# Side-chain swaps in a nanobody against a Paenibacillus receiver domain protein

The target was a cyclic-phosphate processing receiver domain-containing protein from Paenibacillus.

Target sequence, possibly a single domain: MIDLFLDDLRPCPKGFHIARTVEEAVSICESNNIRRLSLDHDLGGVEGNYTLTGYDFCKWLVEKWVLGDYSALPEAIFLHTSNPVGRDNMRQILHRYNPGEVKVYNSPMPEYNLATGGFVEGF

Starting nanobody, numbered sequentially rather than by an antibody scheme: QVQLQESGGGLVQPGGSLRLSCAASGDTSSIQQIGWYRQSPGKQRELVATINSDDSAVHVYSVKGRFTISRENAKNAWYLQMNSLKPEDTGVYYCHAELRFSESSWGQGTQVTVSS

The two are predicted to dock like this:
Amino acid sequence: MIDLFLDDLRPCPKGFHIARTVEEAVSICESNNIRRLSLDHDLGGVEGNYTLTGYDFCKWLVEKWVLGDYSALPEAIFLHTSNPVGRDNMRQILHRYNPGEVKVYNSPMPEYNLATGGFVEGF
Amino acid sequence: QVQLQESGGGLVQPGGSLRLSCAASGDTSSIQQIGWYRQSPGKQRELVATINSDDSAVHVYSVKGRFTISRENAKNAWYLQMNSLKPEDTGVYYCHAELRFSESSWGQGTQVTVSS
Repeated sequence: MIDLFLDDLRPCPKGFHIARTVEEAVSICESNNIRRLSLDHDLGGVEGNYTLTGYDFCKWLVEKWVLGDYSALPEAIFLHTSNPVGRDNMRQILHRYNPGEVKVYNSPMPEYNLATGGFVEGF
Repeated sequence: QVQLQESGGGLVQPGGSLRLSCAASGDTSSIQQIGWYRQSPGKQRELVATINSDDSAVHVYSVKGRFTISRENAKNAWYLQMNSLKPEDTGVYYCHAELRFSESSWGQGTQVTVSS
């Protein structure tokens, strides 16, 4: 099982794998069991006319759940974005379609400093 | 800054093997994750595999069981062992480093061609 951090800019928490785009995160989730998933909303480094967001990733994940495909069923999801509207939208769709096993937190992981991008020592 | 240099690409028949190498120089202690990406003609660059500083590895579905990312024991070098190569694996393979403080670095790329 792995821990996955989706963010286009911030440094990855220690022990996590980094995905910088929704496409990367999807590829990793399709081929690995995920333990903890930490999501940003705003992923502005994506090239092209369309910037996919953490909400777009949540739609992909929820579609898998709705179709009975639990290959990407993390134990926990942390919404680490500083975008309050995006965070609430992601929280709502994950809550609505949650198969009942995924813990969704409306905050970053406690040991992770969102402003500096670093973990507190001792983790 | 970190400089990355790939090597080991070439021409190979379907079913063959290649081992790509990525050598890092500069501030290599800042590397948090090394990734291999590939770009086929006319397509976007796509993730192949990653390995973090804890030696935890991730491989995408299309290469799982055939490709293996690894790290050299003495640090500063990483490998992609590619077995059972297929024509669809053809492309330019790039080494990529995720660094501390939201920085990253790309290598120049190495060509892999799988054809009968």

Every structure and effect on binding described here was a computed prediction, and none was measured.

1. Scoring D54E suggested better binding than the starting design, our first baseline. In the binder's CDR2 loop, Asp54 had only grazed the target's Lys14 and Gly15, whereas Glu54 rested against Lys14. Glutamate keeps the negative charge and adds one methylene, so the extra reach probably let it meet this target loop, although no salt bridge appeared. This candidate became the baseline.

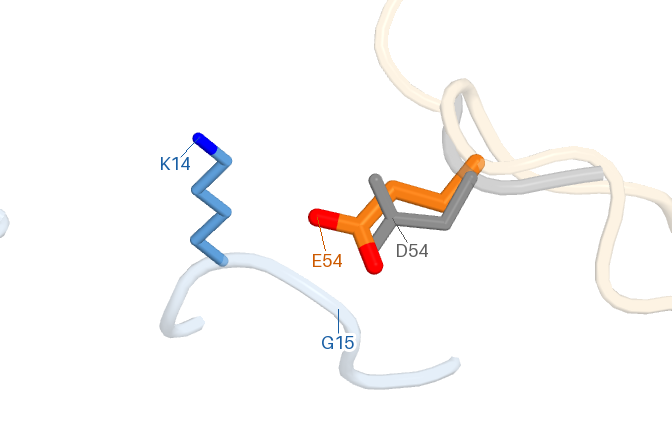
D54E beside target Lys14 and Gly15, with the old side chain in gray, the new one in orange and target residues in blue. In every panel, a dashed line is a polar contact in that particular model; the discussion ignores those that don't recur across predictions.

2. The E98W+S102D candidate's predicted affinity sank far below the baseline. In CDR3, Glu98 had lain against target Ile18 and formed a salt bridge with target Arg20, while Ser102 had hydrogen-bonded to the backbone of target Leu9. The candidate could not be placed reliably on the target, so there were no new contacts to inspect. Tryptophan cannot make a salt bridge, but either swap could have done the damage, and both were dropped.

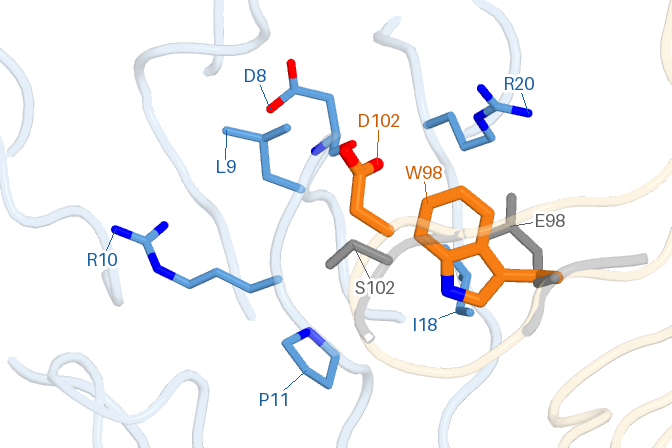
E98W+S102D near target Leu9, Ile18 and Arg20.

3. For S56F+S102H, the computed binding outlook was strongly negative. Ser56, in CDR2, had held target His17 through both backbone and side-chain hydrogen bonds, and binder Ser102 had bonded to the target's Leu9 backbone. No trustworthy complex emerged. Rings in place of two small serines may have crowded the interface, though their effects could not be separated. The baseline stood.

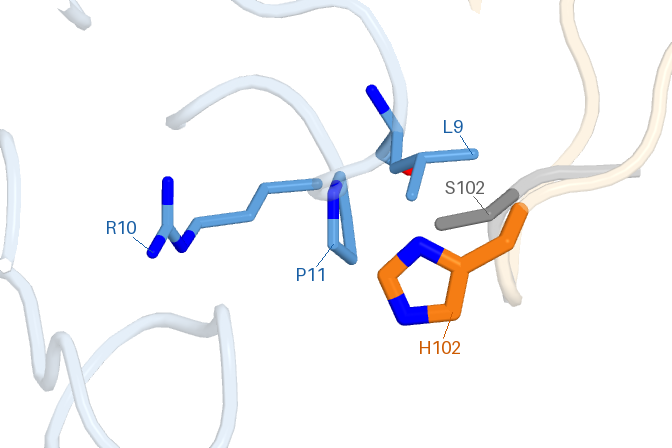
S102H beside target Leu9, Arg10 and Pro11.

4. Following A57T, predicted affinity stayed about level with the baseline. Ala57, in CDR2, had just brushed target His17, and threonine added only equally faint contacts with target Ile2 and Asn32. Its extra hydroxyl and methyl groups apparently found little to do, and alanine was kept.

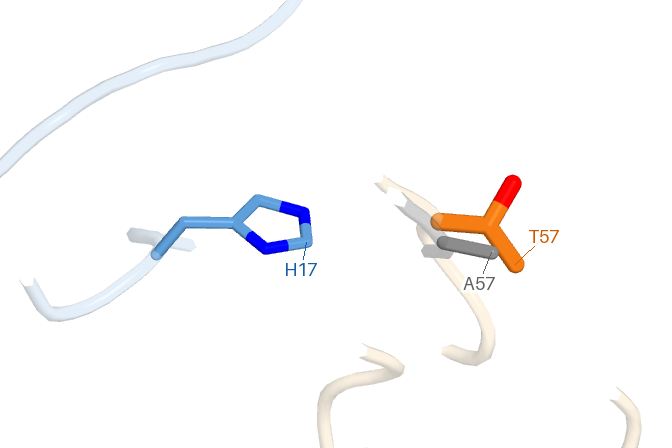
A57T next to target His17.

5. Scoring E98D+F101Y suggested better binding. In CDR3, the shorter Asp98 no longer leaned on target Arg20, but it kept the salt bridge to that residue and the contact with target Ile18. Neither phenylalanine nor tyrosine at binder position 101 touched the target steadily. Meanwhile Gln32, in CDR1, gained a contact with target Pro11 and a hydrogen bond to the target's Cys12 backbone. A shorter acid may have let the loops settle differently, but neither swap was tested alone. Both joined D54E in the baseline.

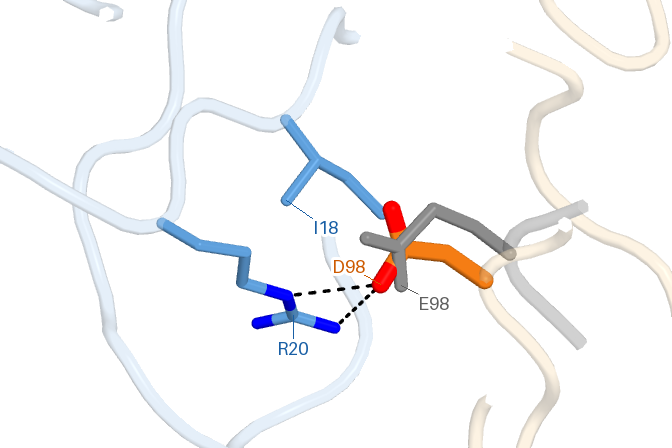
E98D with target Ile18 and Arg20.

6. The N52L+S56G candidate's modelled affinity fell far below the baseline. By this stage binder Asn52 was hydrogen-bonding to the backbone of target Gly15 and Phe16, next to where binder Ser56 held target His17. Leucine has no polar side-chain group and glycine has no side chain, so the pair probably stripped CDR2 of neighbouring hydrogen bonds. No dependable binding arrangement was found, and the swaps were discarded.

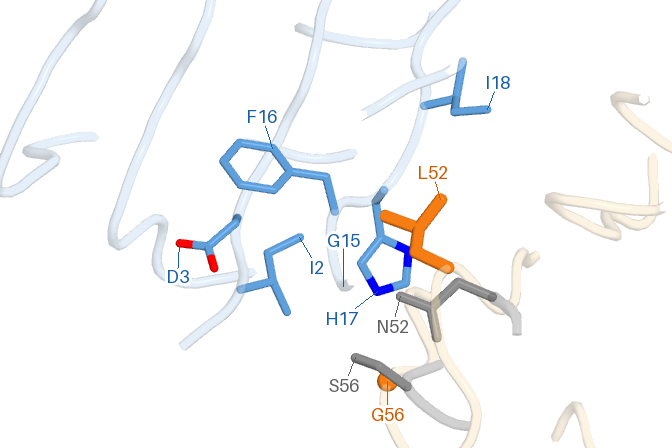
N52L+S56G laid onto the earlier design's pose, near target Gly15, Phe16 and His17.

7. For S56T+R100Q, the predicted binding outlook was negative. Binder Thr56 still lay against target His17 and kept the backbone hydrogen bond, but the side-chain bond disappeared. Threonine also has a hydroxyl, yet its added methyl may have turned that group away. In CDR3, position 100 traded a glancing contact with target Pro11 for one with target Phe119. The lost bond was a plausible cause, though not an isolated one, and neither swap was kept.

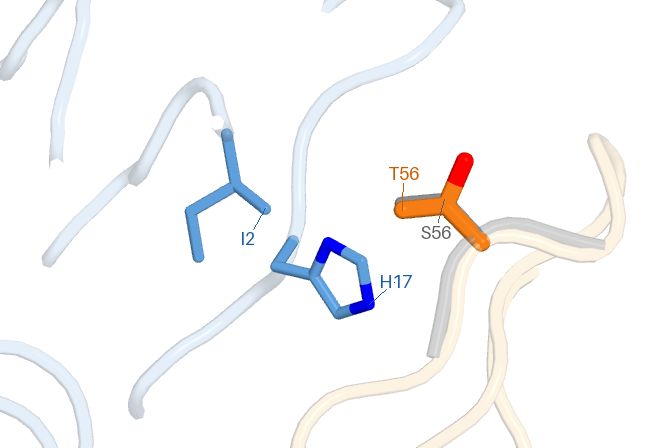
S56T alongside target Ile2 and His17.

8. Following S102D alone, predicted affinity decreased. In this baseline, binder Ser102 only skimmed target Leu9, Arg10 and Pro11, whereas Asp102 sat more firmly against Leu9. Closer contact therefore brought no benefit, perhaps because a carboxylate beside a leucine gives up water without gaining a partner. No salt bridge formed with target Arg10, and serine stayed.

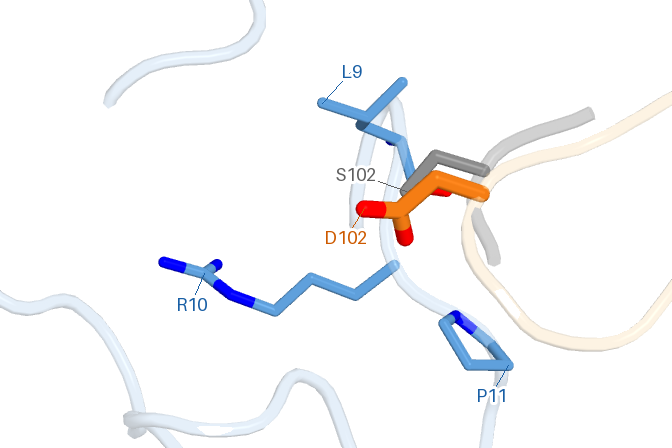
S102D near target Leu9, Arg10 and Pro11.

9. Scoring A57T again, now on the baseline carrying E98D+F101Y, suggested essentially unchanged binding. As before, a faint contact with target His17 became faint contacts with target Ile2, His17 and Asn32. The changes in CDR3 had apparently given this CDR2 position no new role, and the swap was not adopted.

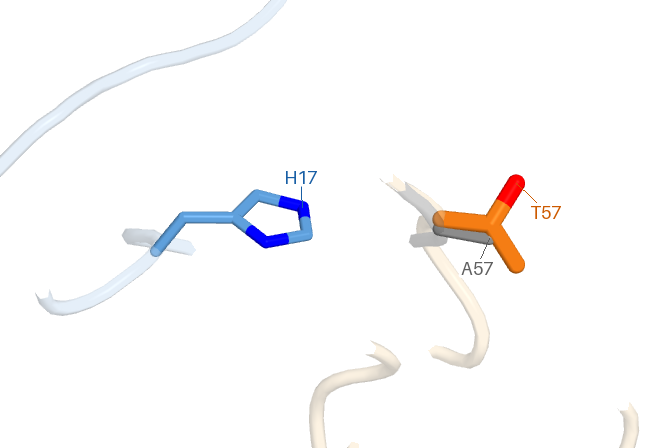
A57T beside target His17.

10. The I34M+N52T+E54D candidate's expected affinity dropped far below the baseline. Position 34, in CDR1, made no lasting target contact before or after. Binder Thr52 lay against target His17 but lacked asparagine's hydrogen bonds to the target's Gly15 and Phe16 backbone. Binder Asp54 reversed the first swap and loosened the contact with target Lys14 and Gly15. CDR2 thus seemed to lose its hold on one target loop at two points, although an internal effect of methionine could not be excluded. All three swaps were dropped.

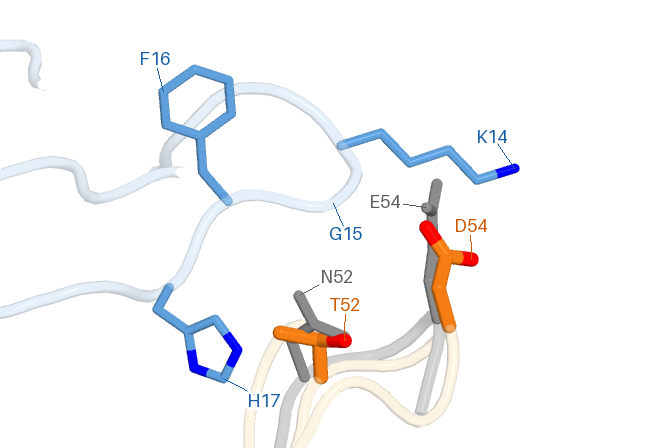
N52T+E54D along the target stretch from Lys14 to His17.

11. For T50W+S102M, the modelled binding outlook was strongly negative. Thr50, in CDR2, had hydrogen-bonded to target His17, and binder Ser102 had sat lightly by the target's Leu9 loop. Both replacements were much larger and might not have fitted, but without a credible complex that remained a guess. The baseline was unchanged.

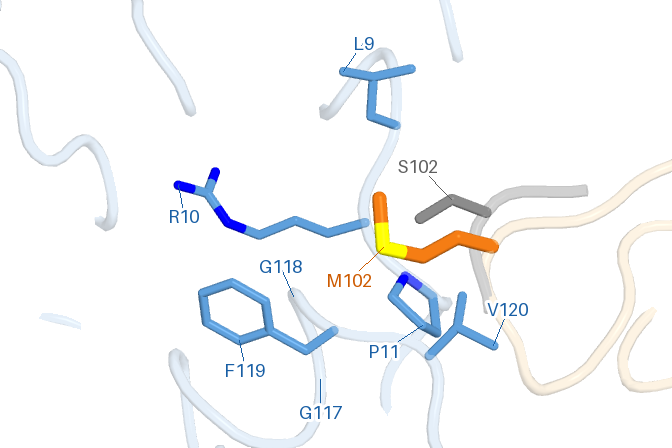
S102M near target Leu9, Arg10, Pro11 and Phe119.

12. Following V58S+Y101L, predicted affinity decreased sharply. Val58, in CDR2, had nestled among target Ile2, His17, Ile28 and Asn32, and serine replaced all that packing with a hydrogen bond to Asn32. Binder Leu101 grazed target Pro11, where tyrosine had made no steady contact, and the backbone of binder Tyr61 gained a hydrogen bond to target Ser31. The likeliest reading was that new polar bonds could not make up for removing valine from a partly hydrophobic patch, though Y101L may have contributed. The pair was set aside.

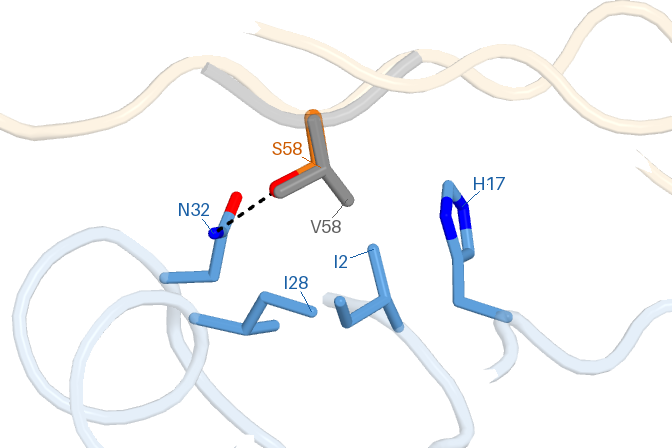
V58S among target Ile2, His17, Ile28 and Asn32.

13. Scoring S56T+A57V suggested poorer binding. Binder Val57 made only the marginal contact with target His17 that alanine had made. Binder Thr56 again kept its packing and backbone bond to that histidine while losing the side-chain bond. Seeing the same loss with two different partner swaps strengthened the inference that serine's hydroxyl geometry mattered. The baseline held.

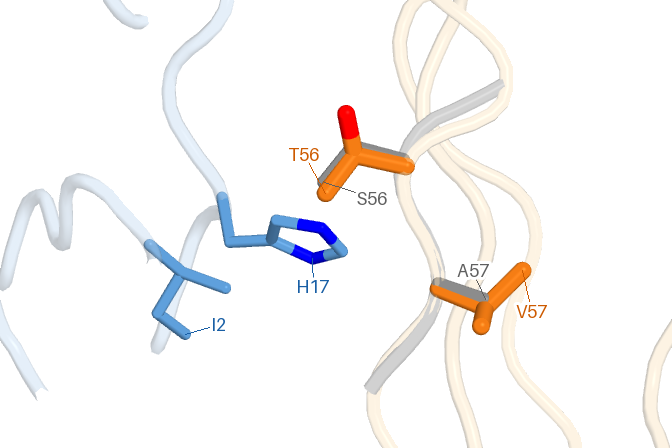
S56T+A57V with target Ile2 and His17.

14. The N52D+E54K candidate's computed affinity sank far below the baseline, and its position on the target was uncertain. Aspartate resembles asparagine in shape but lacks the amide NH2, which binder Asn52 may have offered to the backbone of target Gly15 and Phe16. Lysine at binder position 54 would also have put a positive charge where glutamate had met target Lys14. Either could have explained the result, and neither was retained.

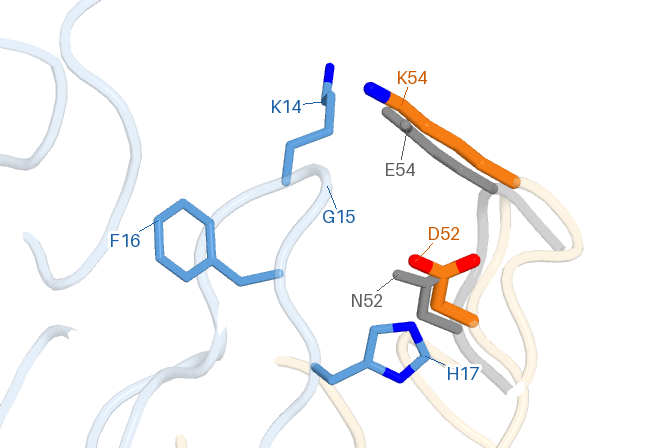
N52D+E54K beside target Lys14, Gly15, Phe16 and His17.

15. For N52D+S56N+H59G, the predicted binding outlook was strongly negative. All three original binder residues had made hydrogen bonds to the target: Asn52 to the Gly15 and Phe16 backbone, Ser56 to His17, and His59 to Ser31. His59 had used its own backbone, so glycine could in principle have kept that bond, though with a floppier chain. No reliable complex was available to sort out the causes, and the candidate was dropped.

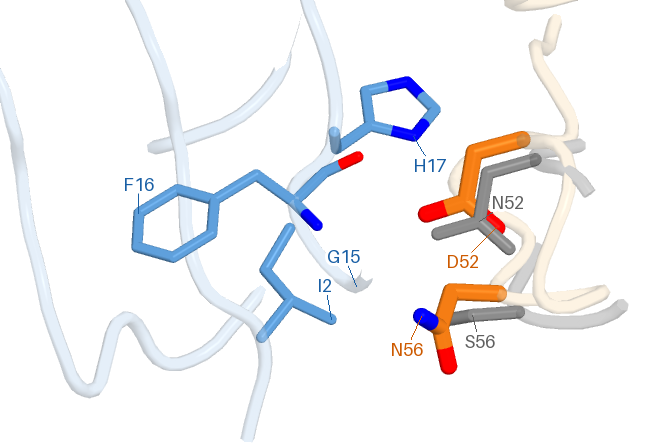
N52D+S56N near target Ile2, Gly15, Phe16 and His17.

16. Following A57T+D98T, expected affinity decreased. Binder Thr98 still rested on target Ile18 but, being neutral, lost the salt bridge to target Arg20. Elsewhere, a hydrogen bond with target Ser31 passed from the backbone of binder His59 to that of Tyr61. Since A57T alone had made little difference on this same baseline, the decline pointed to D98T, and probably to the missing charge. The baseline stayed as it was.

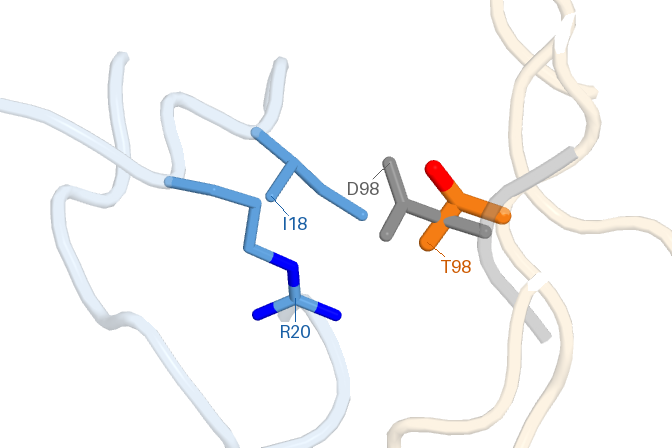
D98T beside target Ile18 and Arg20.

17. Scoring T50G suggested much poorer binding. Binder Thr50 had hydrogen-bonded to target His17, which glycine scarcely reached, and a new contact between binder Val60 and target Ser27 did not compensate. This single swap tied the loss to position 50. Besides removing the bond, glycine may have left a gap or loosened the base of CDR2. Threonine was kept.

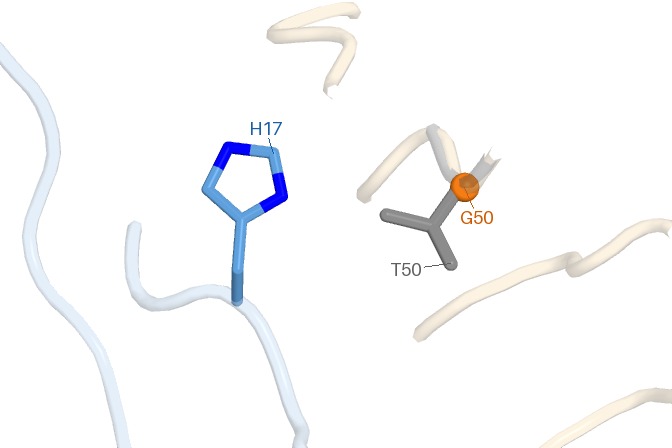
T50G next to target His17.

18. The Q33M+S102L candidate's predicted affinity fell far below the baseline. Gln33, in CDR1, had lain against target Ile18 and hydrogen-bonded to its backbone, and methionine offered similar length without the amide. Leucine added bulk where binder Ser102 had lightly touched target Leu9, Arg10 and Pro11. No convincing bound structure emerged, the share of each swap stayed unknown, and both were discarded.

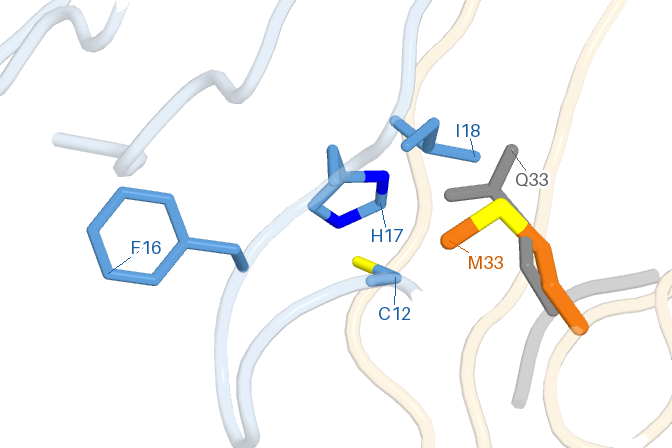
Q33M with target Cys12, Phe16, His17 and Ile18.

19. For S29F+R100A+S102A, the computed binding outlook was positive. In CDR3, Ala100 settled onto target Pro11, which arginine had only brushed, and Ala102 sat lightly by target Asp8 and Leu9. Between them, binder Tyr101 now lay against target Pro11 and made a backbone-to-backbone hydrogen bond with target Leu9. In exchange, binder Gln32 lost its contacts with target Pro11 and Cys12, and binder Leu47 lost one with target Glu24. Position 29, in CDR1, had no steady target contact as either residue. Smaller side chains plausibly let CDR3 approach more closely, but no single swap could be credited. All three were carried forward.

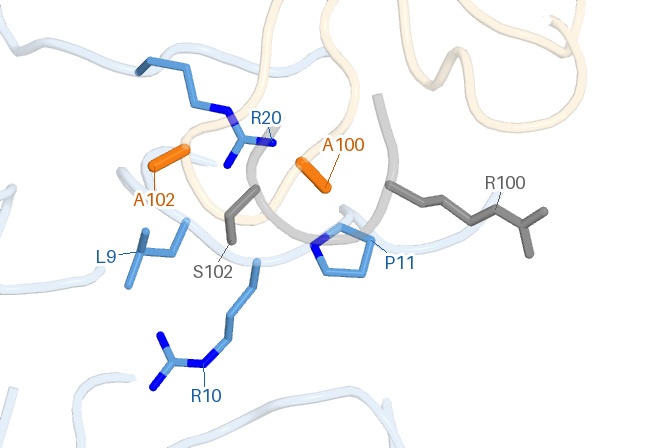
R100A+S102A, with the old binder laid onto the new pose, near target Leu9, Arg10, Pro11 and Arg20.

The best design overall carried S29F+D54E+E98D+R100A+F101Y+S102A. It was predicted to bind far better than the starting nanobody, and its interface was modelled with confidence.

Final sequence: QVQLQESGGGLVQPGGSLRLSCAASGDTFSIQQIGWYRQSPGKQRELVATINSEDSAVHVYSVKGRFTISRENAKNAWYLQMNSLKPEDTGVYYCHADLAYAESSWGQGTQVTVSS

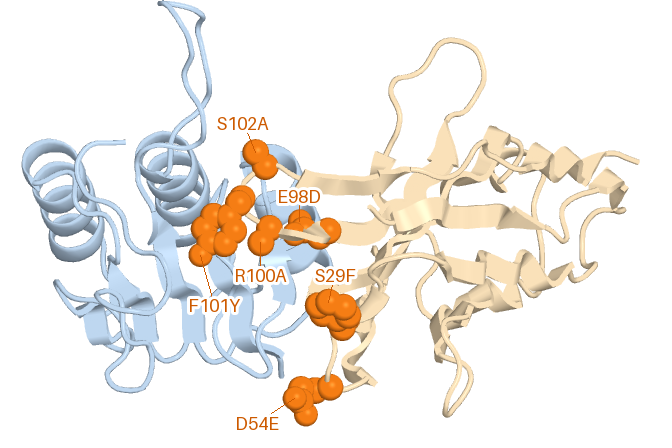
The whole final complex, with the target in pale blue, the binder in pale orange and the side chains that differ from the start as orange spheres.

So what did this target want from a binder? In CDR2, the predictions favored precisely placed polar side chains: Asn52 for the backbone of target Gly15 and Phe16, Ser56 for target His17, and the longer acid Glu54 to reach target Lys14. They also favored Thr50 over glycine, although its hydrogen bond was not among the final contacts. Nearby, they preferred the nonpolar Val58 against the patch containing target Ile2 and Ile28.

In CDR3, the predictions favored an acid at position 98 to pair with target Arg20. They also favored a combination in which alanines flanked Tyr101 as it met target Leu9 and Pro11. In CDR1, Gln33 remained bonded to the target's Ile18 backbone. The binder's Tyr37 and Leu47 met target Glu24 and Ile28 respectively, and its His59 and Lys64 both bonded to target Ser31, but none of these four was tested alone.

The predictions disfavored glycine at binder position 50, aspartate at 102 and loss of the charge at 98. Candidates that replaced Asn52, Ser56 or Val58, or put bulk at 102, also fared poorly, though always with other swaps present. Overall, they favored modest adjustments of side-chain size that preserved the CDR2 side-chain hydrogen bonds, the hydrophobic packing and the salt bridge.